The target was a bacterial protein containing an aspartate/homoserine dehydrogenase NAD-binding domain. Its site combined a helical surface, bearing both aliphatic and charged side chains, with the neighbouring strands and loops. The starting binder was a 64-residue miniprotein of two helices joined by an acidic loop.

Target sequence: MKLKLALIGFGVVGQGLVEILLEDQQKLKQQYGFECQVVAVSDKLKGSAYHPDGLDMAKLLEMVKNNQSLSDYEGAETTGWDSLTTIKKSNANTIVEVSWTDVQTGEPAITHVKTALTAGKHVTMTNKGPVALAAKELGELATQNNVMLKFEGTVMAGTAAINLCLNNLAGAGITEI

Starting binder: SEEEEEEEEAQELEILFTMLQRMMSPFADADDDDDDDERGEETKRKAKKYFYDFLDENARRRRQ

In silico complex, binder last:
């Protein structure tokens, strides 16, 4: 199976992911059968680029290292999309949500995730405490659209993932599963 | 059958997303200055160990 990734956010986490994929892509393909492409990156501060056949990961990292806007990426099909446009219009099948998130509201991550799930795209993301507060709604969207939502250490693909999140968030008592 | 293919695809997605999460998790958990290249290399090494340990365990389980 081949994943087409759109990275929503390109800070330390997004760059770390791309570094690993760049360095180990051949090993992952040959020894483990894993294949993915980064088709889009969108970051509020660093800019955005999209190409349906994949972006050059080394170029993305070099541009950021040199403080060059990703919106200046030569050879992209499109540059300058905001995050929601990237989610909706790219050919990504999987959204990697690693943008900065307000710790009180869970935004913009909650909106990014809702948009991705509603567009029928899988979501993987780092654990963001405020986003877990929307876990029931997000899990229902994932089920309705037959896609997967992955938090750190937890898969939310329908009822089982929702129950796991609810049990972890209950705190004071046992919730019904 | 179509049901068997859907189950196999979902299982592959689970493995791939767990791997991606393990690639990212150490960078999300870093509490140090992001500008330090030496710390970035250590975090990357931890992430590689973390996701390869998962992949190797998953591969061993599938051979059973």
């Amino acid at each position: 199976m081949k994943l087409k990734l759109a990275l929503i956010g390109f800070g330390v986490v997004g760059q770390g992911l791309v570094e690993i994929l760049l360095e180990d892509q051949q090993k992952l393909k040959q020894q483990y059968g894993f294949e993915c492409q980064v088709v889009a990156v969108s970051d509020k501060l660093k800019g955005s680029a999209y190409h349906p056949d994949g972006l050059d990961m080394a170029k993305l990292l070099e541009m950021v290292k040199n403080n060059q806007s990703l919106s200046d990426y030569e050879g992209a099909e499109t540059t300058g999309w905001d995050s929601l446009t990237t989610i909706k219009k790219s050919n990504a099948n999987t959204i990697v949500e690693v943008s900065w998130t307000d710790v009180q509201t869970g935004e913009p991550a909650i909106t990014h995730v809702k948009t991705a799930l509603t567009a029928g795209k899988h979501v993987t993301m780092t654990n963001k405490g405020p986003v877990a507060l929307a876990a029931k709604e997000l899990g229902e969207l994932a089920t309705q659209n037959n896609v997967m939502l992955k938090f750190e250490g937890t898969v939310m693909a329908g009822t089982a993932a929702i129950n796991l999140c609810l049990n972890n968030l209950a705190g004071a008592g046992i919730t019904e599963i | 059958s179509e049901e068997e293919e859907e189950e196999e695809e979902a299982q592959e997605l689970e493995i791939l997303f767990t791997m991606l999460q393990r690639m990212m998790s150490p960078f999300a958990d870093a509490d140090d200055d992001d500008d330090d290249d030496e710390r970035g290399e250590e975090t990357k090494r931890k992430a590689k160990k973390y996701f390869y340990d998962f992949l190797d365990e998953n591969a061993r389980r599938r051979r059973q």

Every structure and binding outcome described here was computed, not measured. Each candidate was made from the best design so far, called the template, and compared with it.

The first candidate, L20I, was predicted to bind on a par with the template. Binder Leu20, in the first helix, had rested against target Phe34, whereas the branched isoleucine met target Leu17. One hydrophobic contact apparently stood in for another, and the template was retained.

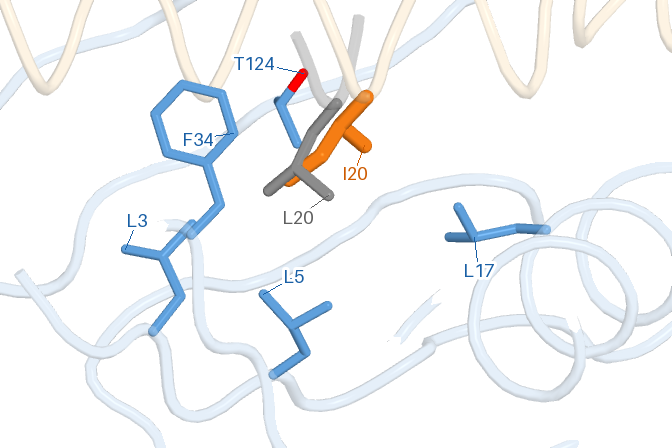
L20I near target Leu3, Leu5, Leu17, Phe34 and Thr124, with the old side chain gray, the new one orange and target residues blue. Dashes in these pictures mark polar contacts in a single prediction; the text follows the consensus of the predictions, so the two can differ.

By the model's reckoning, Y52W was a far weaker binder than the template. Tyr52, in the binder's second helix, hydrogen-bonded to target Asp24 and packed against Asp24, Lys27, Leu28 and Tyr32. Tryptophan kept the hydrogen bond but lost Leu28 and Tyr32, suggesting that the larger ring could not settle onto the hydrophobic part of this patch. Tyrosine stayed.

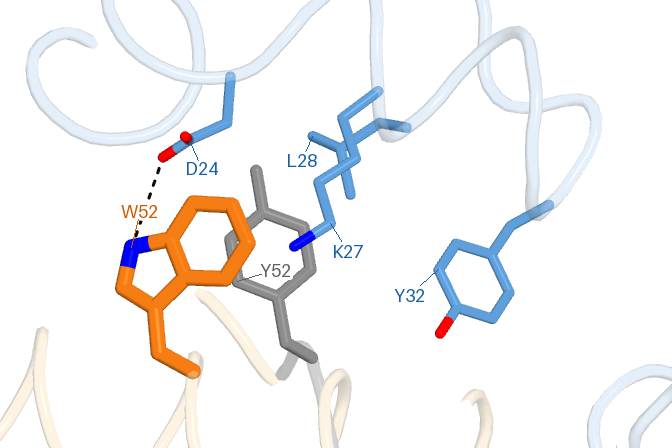
Y52W with target Asp24, Lys27, Leu28 and Tyr32.

For F17L, the computed outcome was positive for binding. Binder Phe17, in the first helix, had lain among target Leu3, Thr94, His122, Met148 and Lys150. Leucine kept Met148 and Lys150, exchanged the others for Thr124, and made a backbone hydrogen bond with that threonine. Nearby, binder Leu13 reached target His122 and binder Ile15 reached target Phe34. The smaller side chain probably let the helix sit better against the strands, and this candidate became the template.

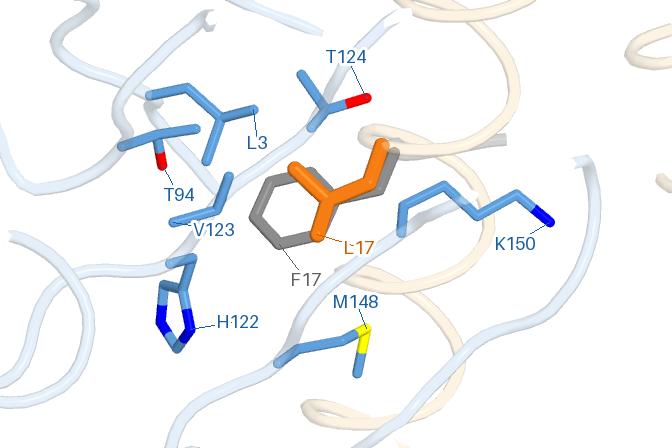
F17L with target Leu3, Thr94, His122, Thr124, Met148 and Lys150.

The model estimated that E9L+E12H+E14N greatly diminished binding. In the template, binder Glu9 and Glu12 lay against target Met1, and binder Glu14 against target Met148. The candidate removed these negative charges from the first helix and could not be placed on the target with confidence, so no new contacts were available to explain the loss. It was discarded.

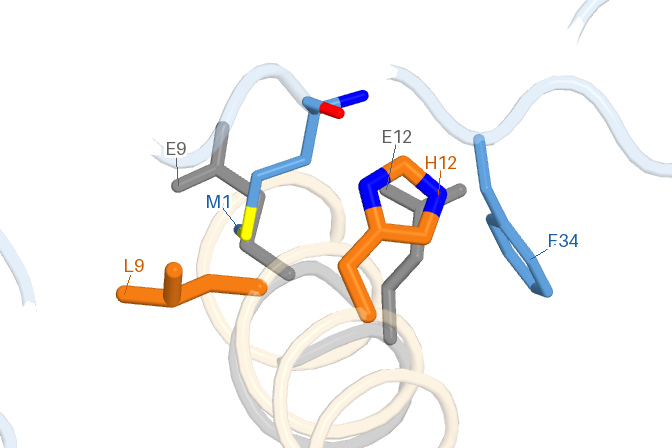
E12H and E9L, laid onto the earlier design's pose, with target Met1 and Phe34.

E12H alone made predicted binding weaker. Histidine only grazed target Met1, where glutamate had packed, and binder Leu16 also lost its contact with that methionine. The flexible glutamate seemed to fit beside the start of the target chain better than a rigid ring did, and it was kept.

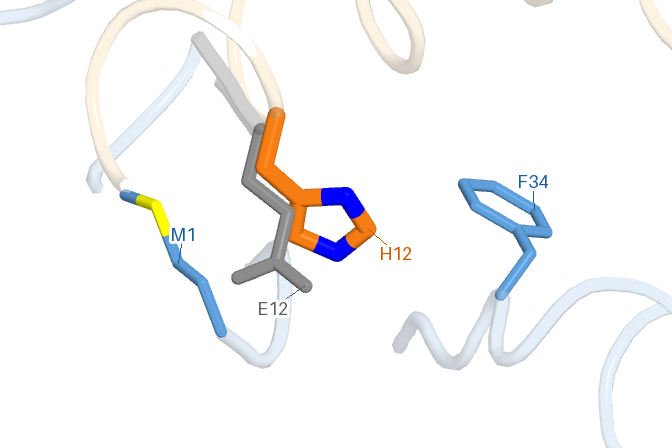
E12H with target Met1 and Phe34.

When E9L was examined by itself, the predicted result was parity with the template. Leucine packed against target Met1 just as binder Glu9 had, so the charge appeared unimportant to this contact. The template did not change.

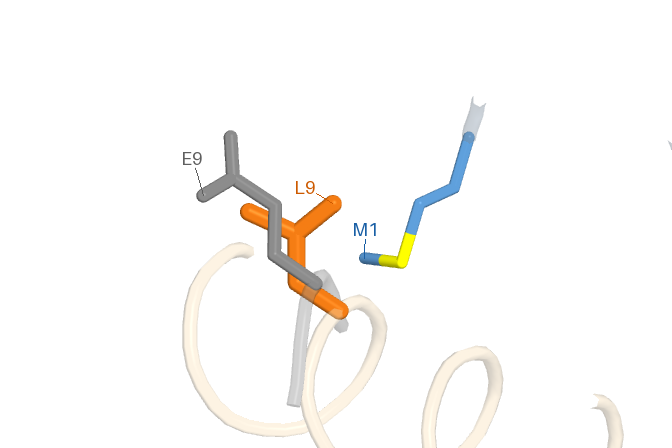
E9L beside target Met1.

E7D was, in the model, about as good a binder as the template. Glu7, near the binder's amino terminus, had no stable partner, while the shorter aspartate touched target Leu164. A carboxylate has little to offer a leucine, which may be why the contact brought no clear benefit. The substitution was not adopted.

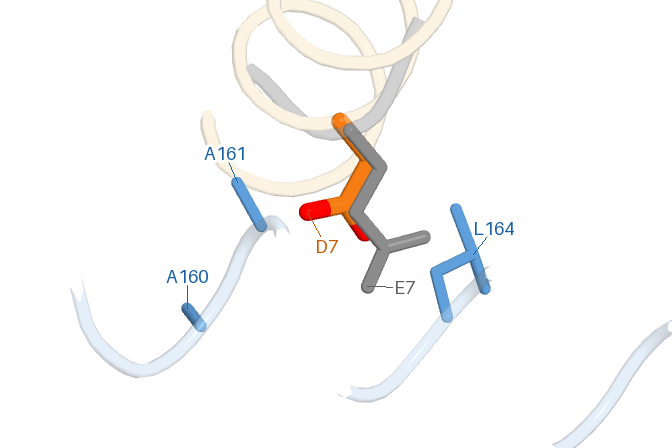
E7D with target Ala160, Ala161 and Leu164.

The computed outcome of A10D+E12H+I15A was negative for binding. Binder Ala10 had scarcely reached target Met148; aspartate packed against Met148 and Ala161 and hydrogen-bonded to Thr159. However, binder His12 only skimmed target Met1 and Gly33, and shortening Ile15 to alanine removed its contact with target Phe34. Since E12H was unfavorable alone, the other substitutions could not be judged separately. None was carried forward.

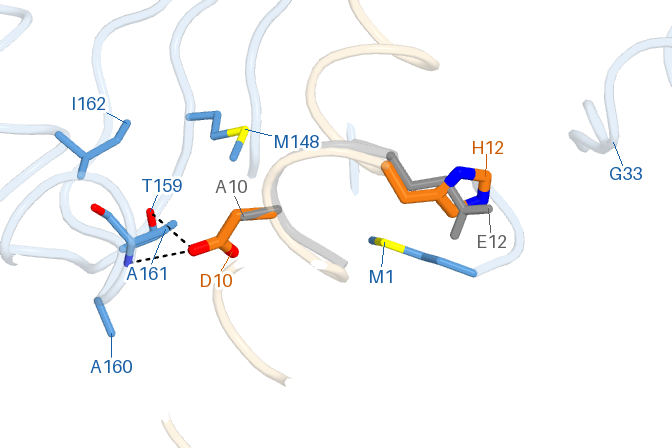
A10D and E12H with target Met1, Gly33, Met148, Thr159 and Ala161.

E12H+K46Y+Y50V was estimated to diminish binding. Positions 46 and 50, in the binder's second helix, had no lasting contact with the target before or after substitution, and His12 again sat loosely by target Met1 and Gly33. The histidine may have been enough to account for the loss. The template stood.

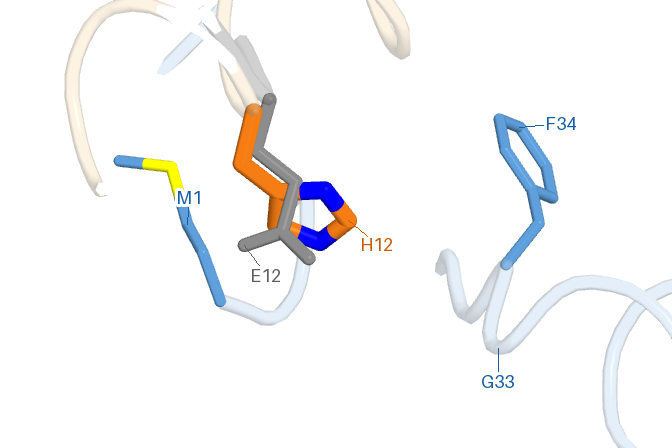
E12H with target Met1, Gly33 and Phe34.

Y52R made modelled binding much weaker. Arginine formed salt bridges with target Glu23 and Asp24, but abandoned tyrosine's packing against Lys27, Leu28 and Tyr32. The binder shifted, and its Leu17 parted from target Thr124. As with tryptophan, the loss accompanied departure from Leu28 and Tyr32, implying that polar bonds could not replace a well-seated ring. Tyr52 was retained.

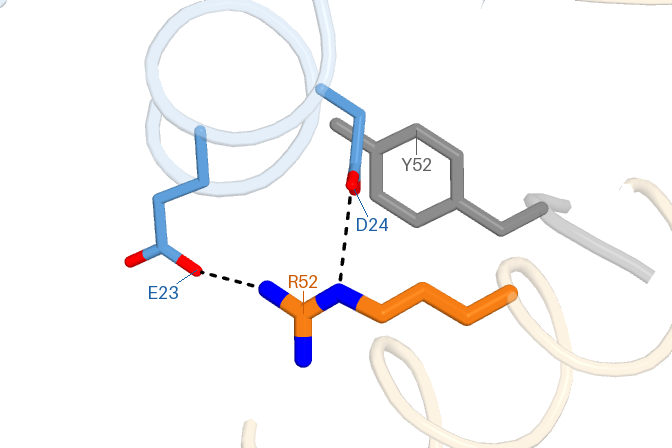
Y52R with target Glu23 and Asp24, the old binder laid onto the new pose.

For F27E, the predicted result was a large loss relative to the template. Phe27, late in the binder's first helix, had covered target Val12, Val13 and Gly16, where glycine's lack of a side chain leaves room for a ring. Glutamate found no stable partner, and the binder moved. Stripping water from a carboxylate is costly against such a nonpolar surface, which probably explained the result. The candidate was set aside.

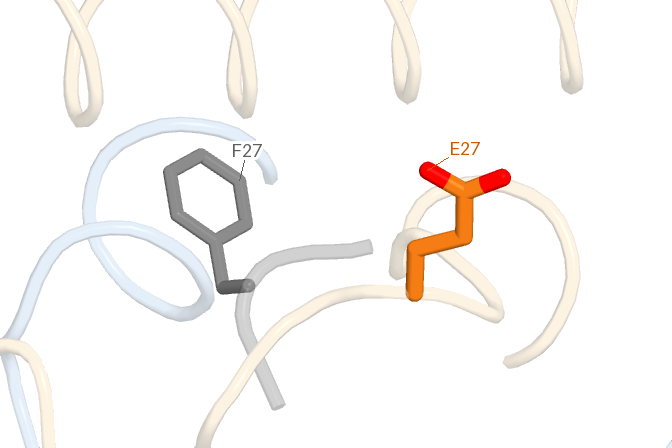
F27E, with the old binder laid onto the new pose and no target residue close enough to be drawn.

The model judged M23L+A28I+D56I a far weaker binder than the template. Binder Met23 had spanned target Leu17, Ile20 and Leu21, and the shorter leucine missed Leu21. Binder Ile28 touched target Thr126 as alanine had, while Ile56 could not reproduce aspartate's hydrogen bond to target Tyr32. Binder Leu17 also lost target Thr124. Any of the substitutions might have been responsible, and all were dropped.

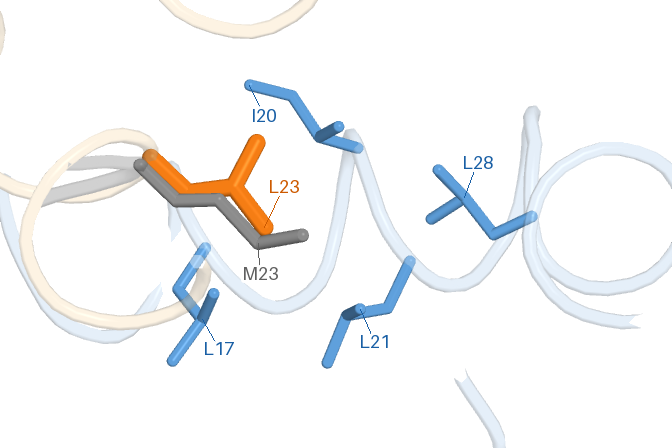
M23L with target Leu17, Ile20, Leu21 and Leu28.

The computed outcome of F51M was essentially flat for binding. Phe51, in the binder's second helix, lay against target Ile20, whereas methionine turned to target Leu28. Either nonpolar contact appeared to serve, and the template kept phenylalanine.

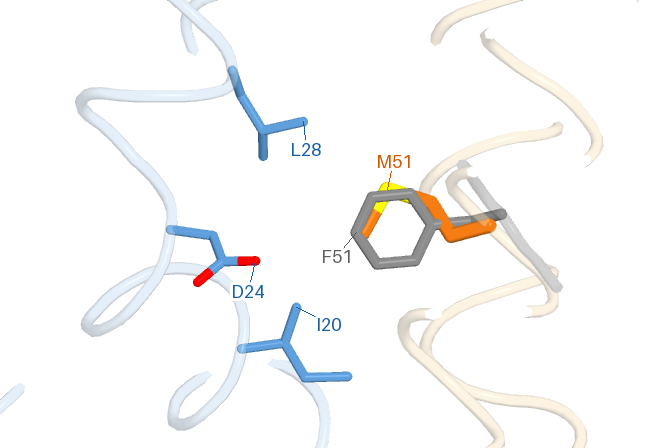
F51M with target Ile20, Asp24 and Leu28.

M23F+F27H+K48L was estimated to diminish binding sharply. Binder Phe23, like leucine before it, failed to reach target Leu21. The smaller, more polar His27 kept target Val12 and Val13 but lost Gly16. Binder Leu48 still met target Ile20 but gave up lysine's salt bridges to Glu23 and Asp24. Packing and charge pairing thus suffered together, and their shares could not be separated. The template was unchanged.

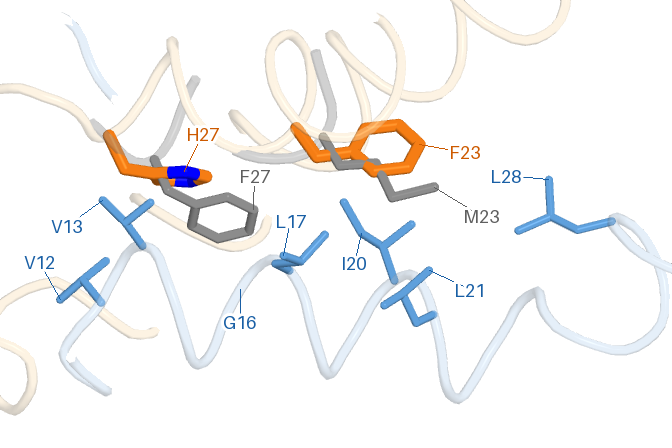
F27H and M23F with target Val12, Val13, Gly16, Leu17, Ile20 and Leu21.

E14N+G40H+N58M made predicted binding stronger. Binder Asn14 preserved glutamate's contact with target Met148 and added a hydrogen bond to Lys150. In the second helix, His40 packed against and hydrogen-bonded to target Glu19, which glycine had not engaged, while position 58 remained free of stable contacts. The new polar bonds plausibly helped, but no substitution was tested alone, and E14N had also belonged to a much poorer combination. All three entered the template.

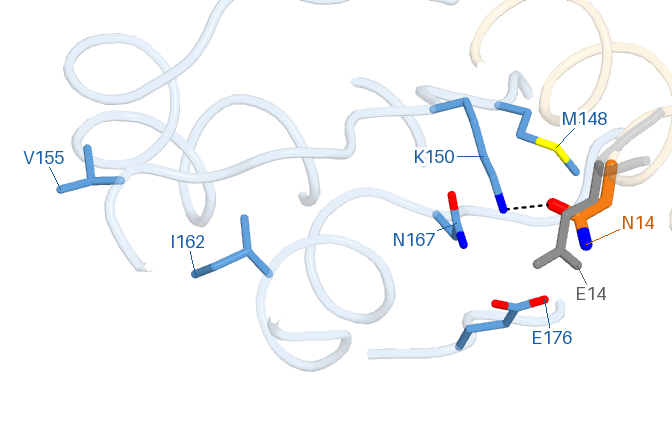
E14N with target Met148, Lys150, Val155, Ile162, Asn167 and Glu176.

For M19I+A28L+Y50V, the predicted result was a large loss against this new template. Binder Ile19 still packed against target Phe34, and binder Leu28 against target Thr126, while Val50 lost only tyrosine's faint contact with target Glu152. The contacts did not explain so large a change, and the candidate was rejected.

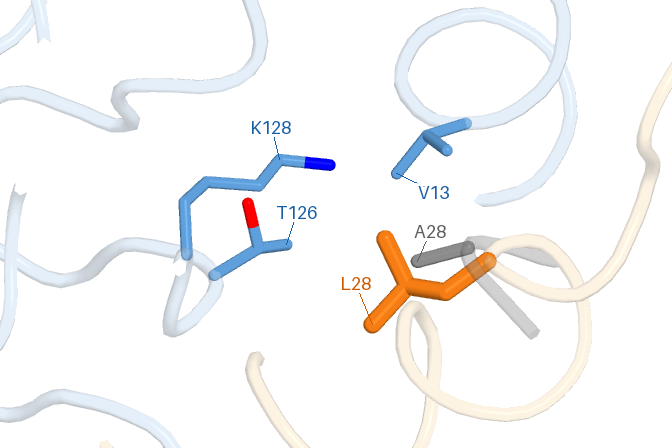
A28L with target Val13, Thr126 and Lys128.

By the model's estimate, E12H+D31V+Y50V was a much weaker binder than the template. Binder Glu12 now hydrogen-bonded to the backbone of target Met1 as well as packing against it, and histidine kept only a glancing contact. Val31, in the binder's loop, and Val50 had no stable partners. The pose shifted, separating binder Leu17 from target Thr124 and breaking the bond from binder Gln21 to the backbone of target Lys150. Histidine probably contributed, although the valines could not be excluded. The template was kept.

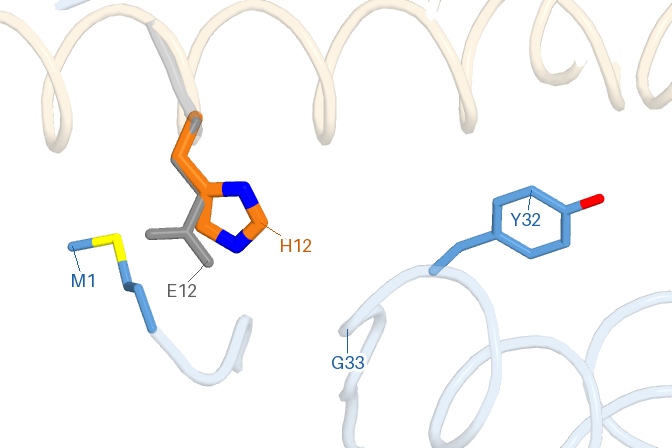
E12H with target Met1, Tyr32 and Gly33.

The best design overall was therefore E14N+F17L+G40H+N58M. It was predicted to bind far better than the starting design, and its interface was modelled with confidence.

Final binder: SEEEEEEEEAQELNILLTMLQRMMSPFADADDDDDDDERHEETKRKAKKYFYDFLDEMARRRRQ

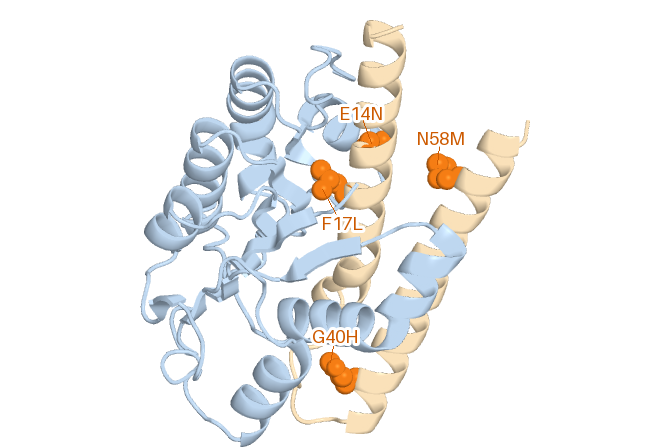
The final complex, with the target pale blue, the binder pale orange and side chains that differ from the start shown as orange spheres.

For this target, the predictions favored closely fitted hydrophobic side chains bordered by polar bonds. Single substitutions gave the clearest guidance: leucine rather than phenylalanine at binder position 17, against target Thr124, Met148 and Lys150; phenylalanine at 27, over target Val12, Val13 and Gly16; tyrosine at 52, joining target Asp24 to the Leu28 and Tyr32 patch; and glutamate at 12, beside target Met1.

Combined substitutions gave more tentative support to binder Met23 reaching target Leu21, a small alanine at 28, and Asn14, His40, Lys48 and Asp56 as partners for target Lys150, Glu19, the Glu23 and Asp24 pair, and Tyr32, respectively. Binder Met24 and Gln21 supplied further packing and hydrogen bonding but were never varied. Positions 7, 9, 20 and 51 tolerated the alternatives tried. The choices to avoid, according to the predictions, were histidine at 12, an acidic side chain at 27, and replacements at 52 that kept a polar bond at the expense of hydrophobic packing.